The target is a bacterial MaoC-like domain-containing protein: MSLPLGPLFTLEHVPTQAEFELFARVSGDDNPIHVDPDFSARTRFGRTVSHGMLIYSFVWAELRRRFPNAVAKRQTLMFPHPTYAGEPIRITATVDSVAGRLATIAVRVARAADDTPVTDATTVLDLGAA

The starting design is a 76-residue minibinder: MKEELAELFKKSPGYNARIDMEEDYVTLTRFTEDDGEIVPEEVARIDFKSSDKSVFEVLDEYLDEALEELGIDYNQ

Predicted starting complex, target first:
């Protein structure tokens, strides 16, 4: 079983406030910075910001589609800058290494407009036997 | 475990943070600025048994609900 190193996928998405609200309900993370525009208006950002894990859910959707039998083993997720509703992001995934059935995938999520990083992730998947 | 994960996630504002997920724990680290320096602080930790309960169950639930409620299929 062999997964080539290098580029795996590129995706674009425009997150919406409805996604922030649904993720808050499903996850239980209803921190007002994500869902309360009056609260968020008083922060330095002036508006609601995405959950970091909502952004990662976009990545996970594609990974589970490509590798439906894989088990996620380890993840490191960095969220250097906030993500706003209505502002497009670009998701780029690269296979950094494969050791046996363990694949290490690097994921970069950046604002499409200026390449500002909003998520950097490393995900280790156990790809399984076949 | 979902309630514990929700409490951990609430401590992250969705920026200036790192989440580390291992087989038997998850941690949240926040980064703050102190006199121009970026300072890491671990602000939450959940230790699991070795069962496969994980954040990914929450993500899977979200993806199912996004298709059902919002009509969004992130795979195209």
């Amino acid at each position: 079983m062999s997964l080539p190193l290098g580029p795996l996928f590129t995706l674009e998405h425009v997150p919406t406030q409805a996604e922030f609200e649904l993720f808050a309900r499903v996850s239980g993370d209803d921190n007002p910075i994500h869902v309360d525009p009056d609260f968020s208006a008083r922060t330095r950002f002036g508006r609601t910001v995405s959950h970091g894990m909502l952004i990662y859910s976009f990545v996970w959707a594609e990974l589970r589609r490509r590798f439906p039998n894989a088990v996620a083993k380890r993840q490191t997720l960095m969220f250097p800058h906030p993500t706003y509703a209505g502002e497009p992001i670009r998701i780029t995934a690269t296979v950094d290494s494969v050791a046996g059935r363990l694949a290490t995938i690097a994921v970069r999520v950046a604002r499409a407009a200026d390449d500002t990083p909003v998520t950097d992730a490393t995900t280790v998947l156990d790809l399984g036997a076949a | 475990m979902k309630e514990e994960l929700a409490e951990l996630f609430k401590k992250s504002p969705g920026y200036n943070a790192r989440i580390d997920m291992e087989e038997d724990y998850v941690t949240l680290t926040r980064f703050t600025e102190d006199d121009g320096e970026i300072v890491p602080e671990e602000v939450a930790r959940i230790d699991f048994k070795s069962s496969d309960k994980s954040v990914f169950e929450v993500l899977d639930e979200y993806l199912d609900e996004a298709l059902e409620e919002l009509g969004i299929d992130y795979n195209q």

The site has two main parts. The target's strand from Q75 to F79 offers backbone hydrogen bonds to the binder's first strand. Beside it, target helices present a largely nonpolar surface, including F23, M53 and W60, to the binder's second helix. Every structure and every effect on binding described here is predicted by computation, not measured. Each mutant is compared with its parent, the best design up to that point.

What happens with Y62W and Y74F together? Binder Y62, on the second helix, lies against target L22, F23 and L54. Binder Y74, in the tail, touches target H13 and F58 and hydrogen-bonds to E19.

Result: The pair is predicted to strengthen binding, and this mutant becomes the parent. The binder shifts, with W62 meeting target F23, S27 and M53 and hydrogen-bonding to the S27 backbone, while F74 meets target L11, H13 and F58. Either ring could account for the gain.

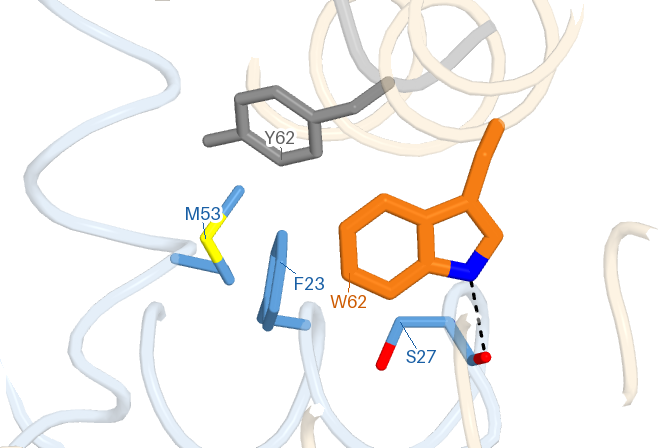
Y62W near target F23, S27 and M53, with the old binder overlaid on the new pose, the old side chain gray, the new orange and target residues blue. Dashes in these pictures mark polar contacts in a single prediction; the discussion ignores those that don't recur across predictions.

How does P13T fare? This binder loop proline only grazes target I33, H34, V49 and S50.

Result: Predicted binding weakens, so the parent stays. The pose shifts, and the threonine brushes target R44 and F45 instead. Proline restricts the backbone, so its value may lie in shaping the loop.

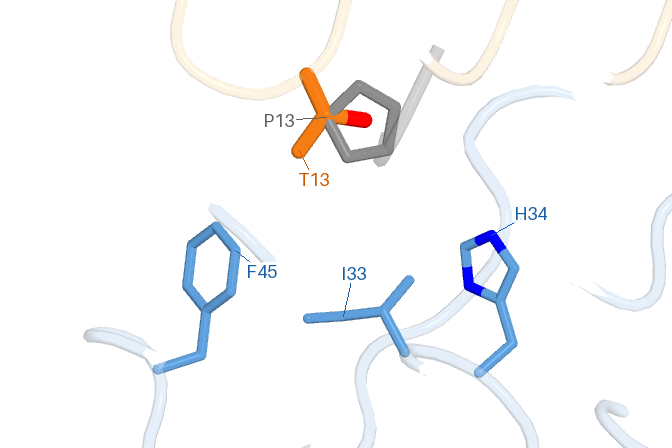
P13T with target I33, H34 and F45.

What about I19M with F74Y? Binder I19, on the first strand, pairs its backbone with target L77 and rests against L77 and F79. Binder F74 touches target L11, H13 and F58.

Result: These replacements are predicted to weaken binding. The methionine touches target M53, Q75 and L77, leaving F79, and its backbone bond moves to Q75. The tyrosine regains target E19 but loses L11. Altered strand pairing may contribute to the loss.

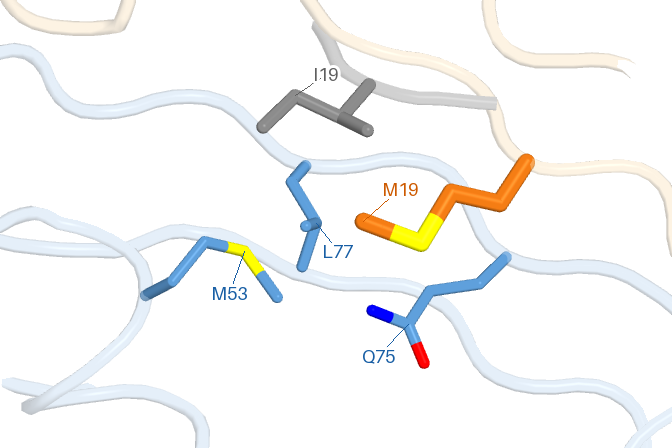
I19M with target M53, Q75 and L77, the old binder overlaid on the new pose.

What do F56W and E69W do on the second helix? Binder F56 lies along target A72, K73, R74 and Q75, and binder E69 touches target L22 and V26.

Result: Weaker binding is predicted. Binder W56 reaches target W60 but gives up K73 and R74, while binder W69 keeps the glutamate's partners. The larger ring may fit the target strand less well, though neither replacement is tested alone.

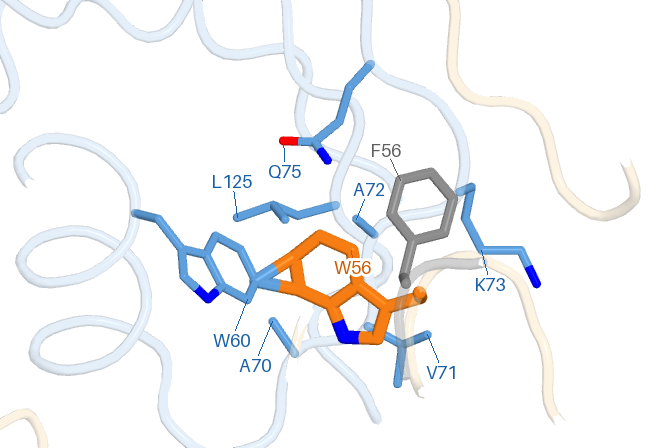
F56W among target residues including W60, A72, K73 and Q75.

Suppose I19R is combined with A66M? Binder I19 sits against target L77 and F79, and binder A66, on the second helix, against target F23.

Result: This is predicted to weaken binding greatly. The arginine keeps the backbone bond to target L77, and the methionine spreads over target L22, F23 and V26. However, the pose shifts, and binder N16 and A17 lose their backbone bonds to target F79. A charge in nonpolar surroundings or extra bulk on the helix could be prying the strands apart.

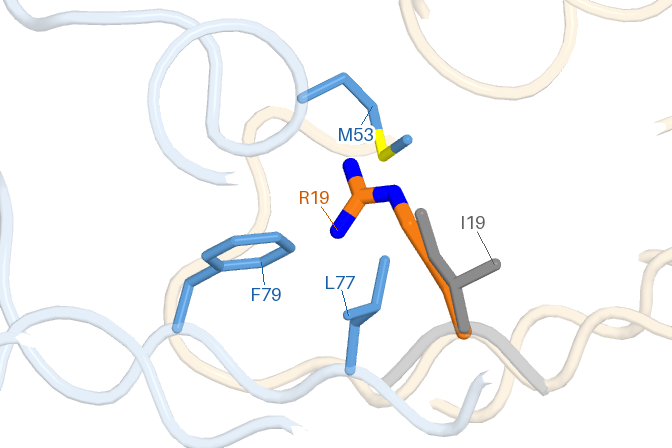
I19R with target M53, L77 and F79.

What follows from K10L and F74H? Binder K10, on the first helix, touches target D29, forms a salt bridge with D30 and makes a backbone hydrogen bond to N31. Binder F74 contacts target L11, H13 and F58.

Result: The mutant is expected to bind more weakly. Leucine retains target D29 and N31 but cannot form the salt bridge, and histidine finds no lasting contact. Either loss could matter.

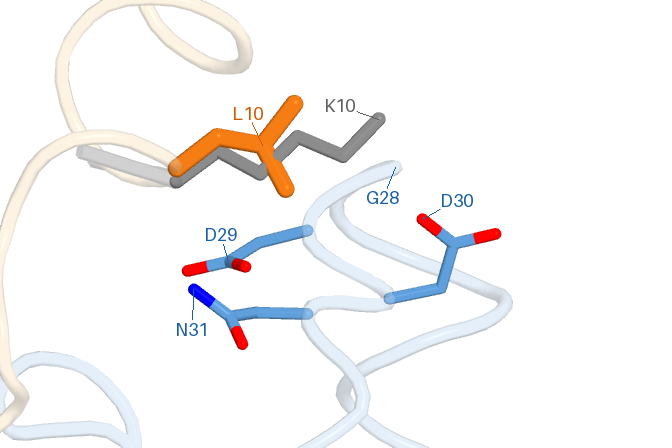
K10L with target G28, D29, D30 and N31.

Does I19L make a difference? The binder's isoleucine contacts target L77 and F79, and leucine is its differently branched isomer.

Result: Predicted binding is essentially unchanged, and the parent is kept. Leucine holds both contacts and the backbone bond to target L77, suggesting that either aliphatic shape fits.

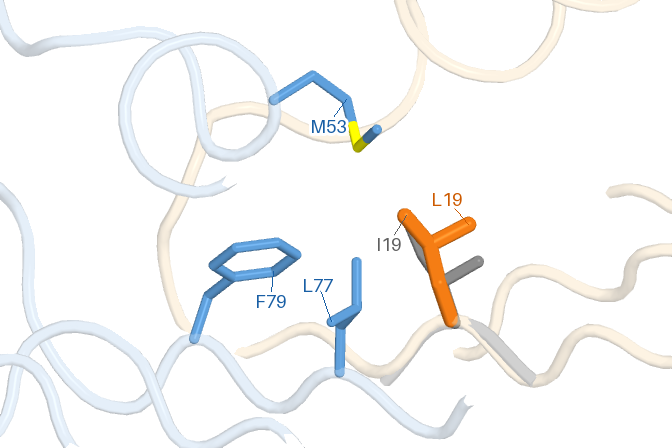
I19L with target M53, L77 and F79.

And M21Q, farther along that strand? Binder M21 pairs its backbone with target Q75 and leans on target L77.

Result: The replacement is predicted to weaken binding. Glutamine keeps the pairing and adds a hydrogen bond to target Q75, but leaves L77. The new bond may not repay the cost of stripping water from an amide and losing nonpolar contact.

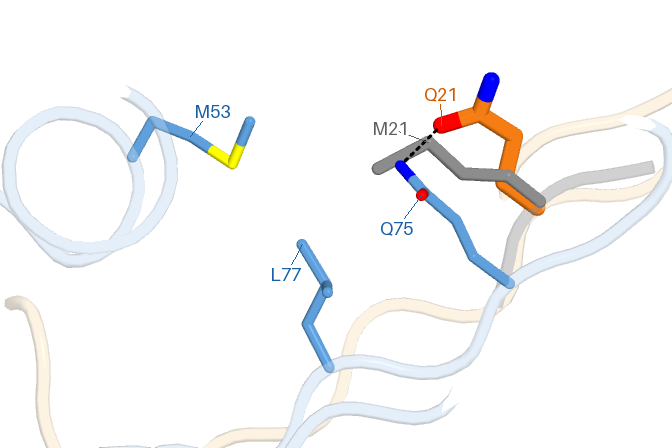
M21Q with target M53, Q75 and L77.

How do A17N and F56L act together? Binder A17 pairs its backbone with target F79, while binder F56 covers target A72 through Q75.

Result: Binding weakens in the prediction. Both new residues keep the same partners, so their own contacts do not explain it. Elsewhere the contacts are reshuffled, with binder M21 leaving target L77 and binder L63 trading target F23 for Y56.

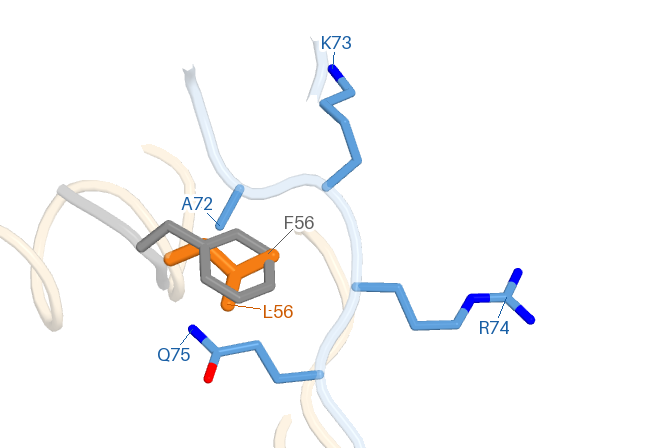
F56L with target A72, K73, R74 and Q75.

What if A17S comes with W62Y? Binder A17 bonds to the backbone of target F79. Binder W62 touches target F23, S27 and M53 and hydrogen-bonds to the S27 backbone.

Result: The combination is predicted to strengthen binding, and both replacements are carried forward. Serine keeps the strand bond, while tyrosine touches target F23 and S27 without the hydrogen bond. Binder Y15, L59 and L63 pick up target V49, W60 and Y56 respectively, although binder K10 loses its salt bridge. The interface may settle better overall, but the credit cannot be divided.

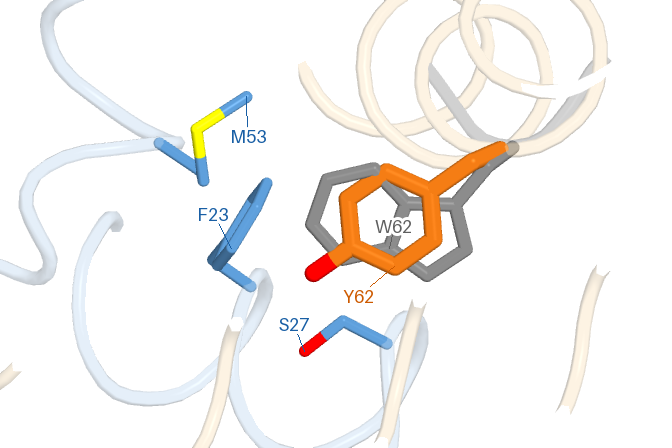
W62Y with target F23, S27 and M53.

Where do L59V and F74Y lead? Binder L59, on the second helix, touches target W60, and binder F74 still meets target L11, H13 and F58.

Result: The prediction is for weaker binding. The shorter valine has no consistent partner, and the tyrosine moves to target A61 and R64. Valine's reduced reach, its poor fit to helices or the relocated tail could be responsible.

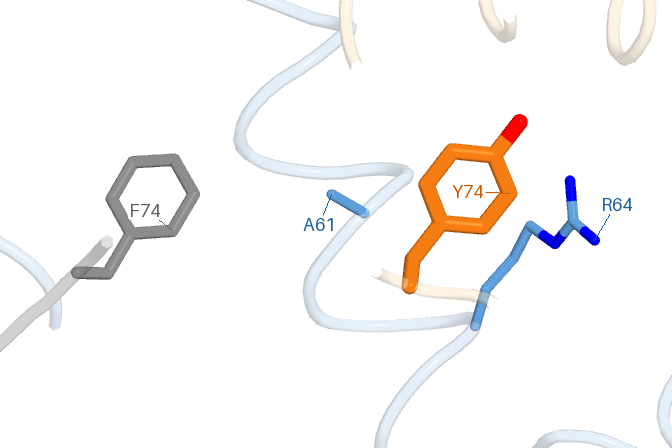
F74Y with target A61 and R64, the old binder overlaid on the new pose.

What comes of K49P and D52S? Both positions lie in a binder loop without sustained target contact.

Result: Computed binding stays about level, and neither replacement is kept. The new residues also stay clear of the target, which probably explains the tolerance.

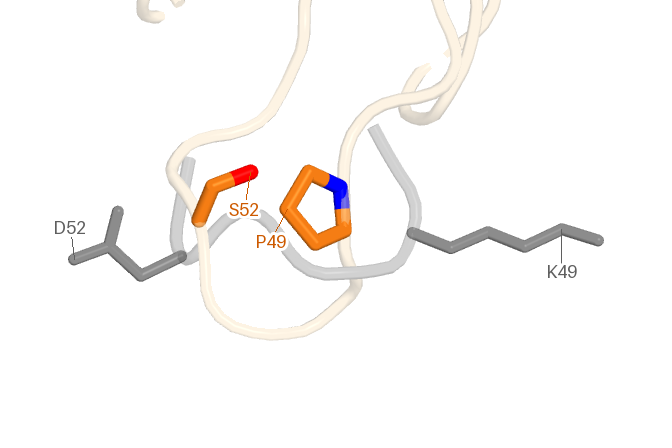
K49P and D52S, with no target residue near enough to draw.

How does F56R compare with the parent? The binder's phenylalanine spans target A72 through Q75.

Result: Arginine is predicted to weaken binding. Of those partners it retains only target A72. A positive charge plausibly sits poorly beside target K73 and R74, whose long carbon chains can accommodate a neutral ring.

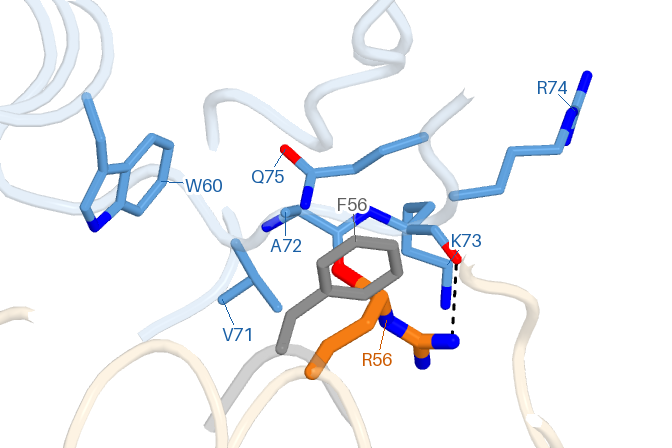
F56R with target W60 and V71 through Q75.

What does L59E do? It puts a carboxylate where the binder's leucine touches target W60.

Result: It is predicted to strengthen binding, making this mutant the parent. The glutamate hydrogen-bonds to target Q75, which neither a leucine nor a valine side chain can do, and this may explain the gain. Binder Y62 and L70 also gain target M53 and L54 respectively, while binder I19 and M21 no longer rest against target L77.

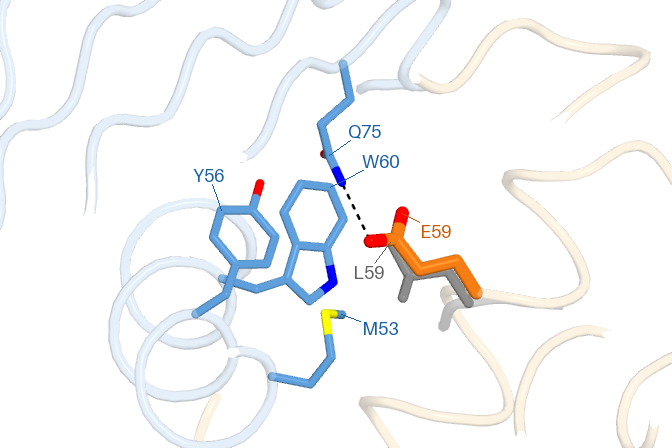
L59E with target M53, Y56, W60 and Q75.

And L63W, a helical turn along? Binder L63 nestles against target Y56, S57 and W60.

Result: Modelled binding weakens. Tryptophan trades target Y56 for M53, and neighbouring binder Y62 loses target F23 and S27. The bulky ring seems to disturb the seating of the helix.

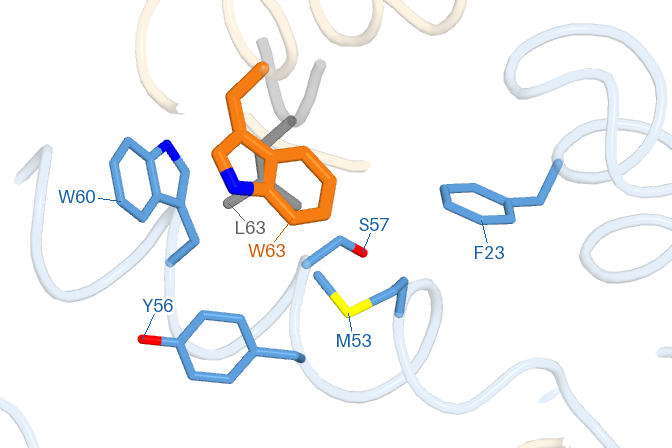
L63W with target F23, M53, Y56, S57 and W60.

What is the effect of E22N with E69D? Binder E22, on the first strand, touches target R74, and binder E69 touches target V26.

Result: A large weakening of binding is predicted. Asparagine only skims target K73 and R74, while aspartate contacts target L22 and V26. Removing a negative charge near two basic residues may hurt, as may aspartate's low helix propensity, but the contacts hardly explain so large a drop.

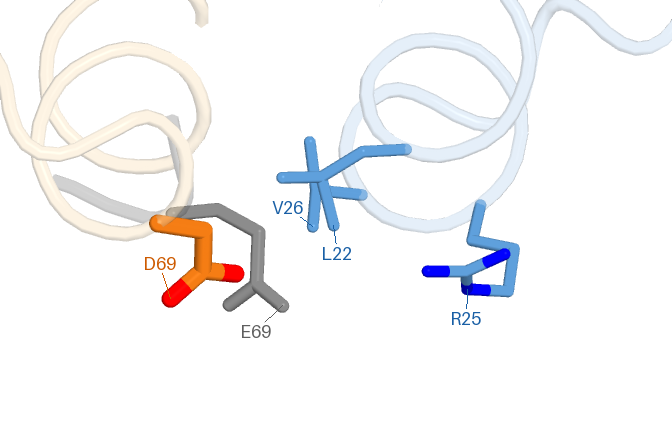
E69D with target L22, R25 and V26.

Suppose two rings are added, through G14F and D20F? Binder G14, in a loop, lightly touches target S50, H51, G52, F79, H81 and P82. Binder D20, on the first strand, hydrogen-bonds to target T76.

Result: The pair is predicted to weaken binding sharply, and the mutant cannot be placed reliably on the target. Crowding at the glycine's position or loss of the aspartate's bond are possible causes.

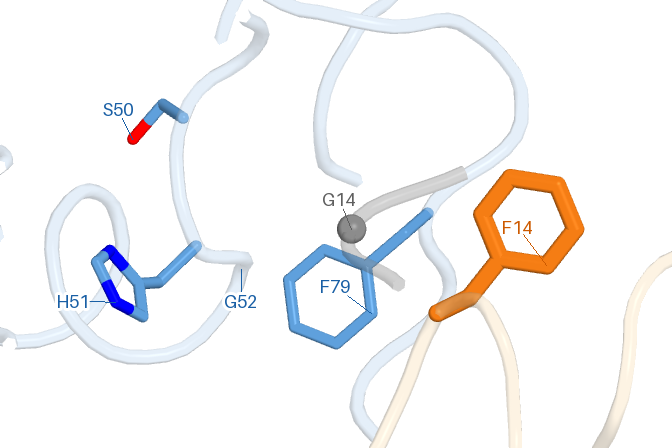
G14F overlaid on the parent's pose, with target S50, H51, G52 and F79.

How about Y15F with S17T? Binder Y15, just before the first strand, lies against target F45, V49, H81 and P82, and binder S17 pairs with the backbone of target F79.

Result: Little changes in predicted binding, so the parent stands. All these contacts persist, suggesting that the tyrosine's hydroxyl is dispensable and that threonine can be accommodated.

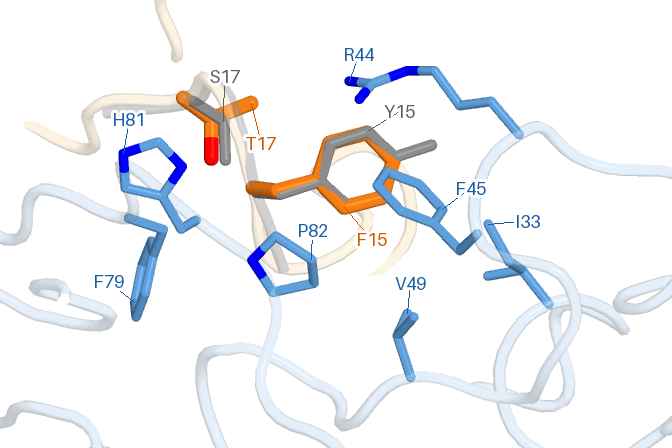
Y15F and S17T among target residues including F45, V49, F79, H81 and P82.

What happens with Y15G, at that same contact with target F45, V49, H81 and P82?

Result: Glycine is predicted to weaken binding. It merely brushes target F79 and P80, and binder N16 and S17 lose their backbone bonds to target F79. Since phenylalanine is tolerated here, the ring probably anchors the start of the strand.

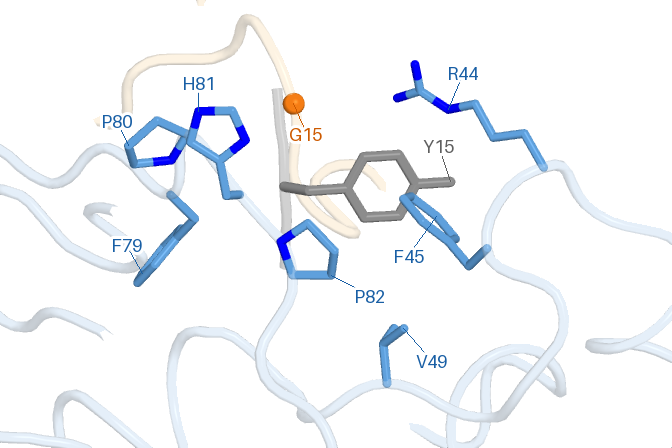
Y15G among target residues including F45, V49, F79 and P82.

The best design carries A17S, L59E and Y74F, with position 62 back at tyrosine. Its modelled interface is confident, and it is predicted to bind far better than the start: MKEELAELFKKSPGYNSRIDMEEDYVTLTRFTEDDGEIVPEEVARIDFKSSDKSVFEVEDEYLDEALEELGIDFNQ

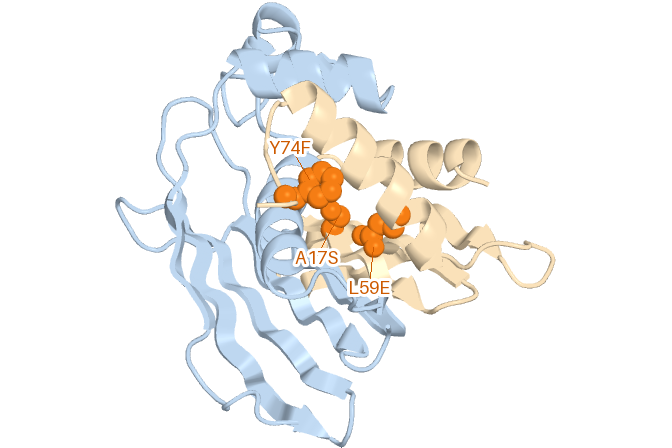
The final complex, with the target pale blue, the binder pale orange and side chains that differ from the start as orange spheres.

What, then, does this target want? The predictions favor a binder strand paired with target Q75, L77 and F79. An aromatic ring at binder position 15 appears to anchor it, with serine or threonine at 17, isoleucine or leucine at 19, and methionine over glutamine at 21.

On the binder's second helix they favor phenylalanine at 56 along the target strand, glutamate at 59 to reach target Q75, an aromatic ring at 62 over target F23, and leucine at 63. Phenylalanine at binder position 74 accompanies the better designs, though it is never tested alone.

They argue against arginine at binder position 56, tryptophan at 63, threonine for P13 and stripping the ring from 15. The steepest predicted losses come from I19R with A66M, E22N with E69D, and G14F with D20F, so those pairs are best avoided, even though the blame within each is unresolved.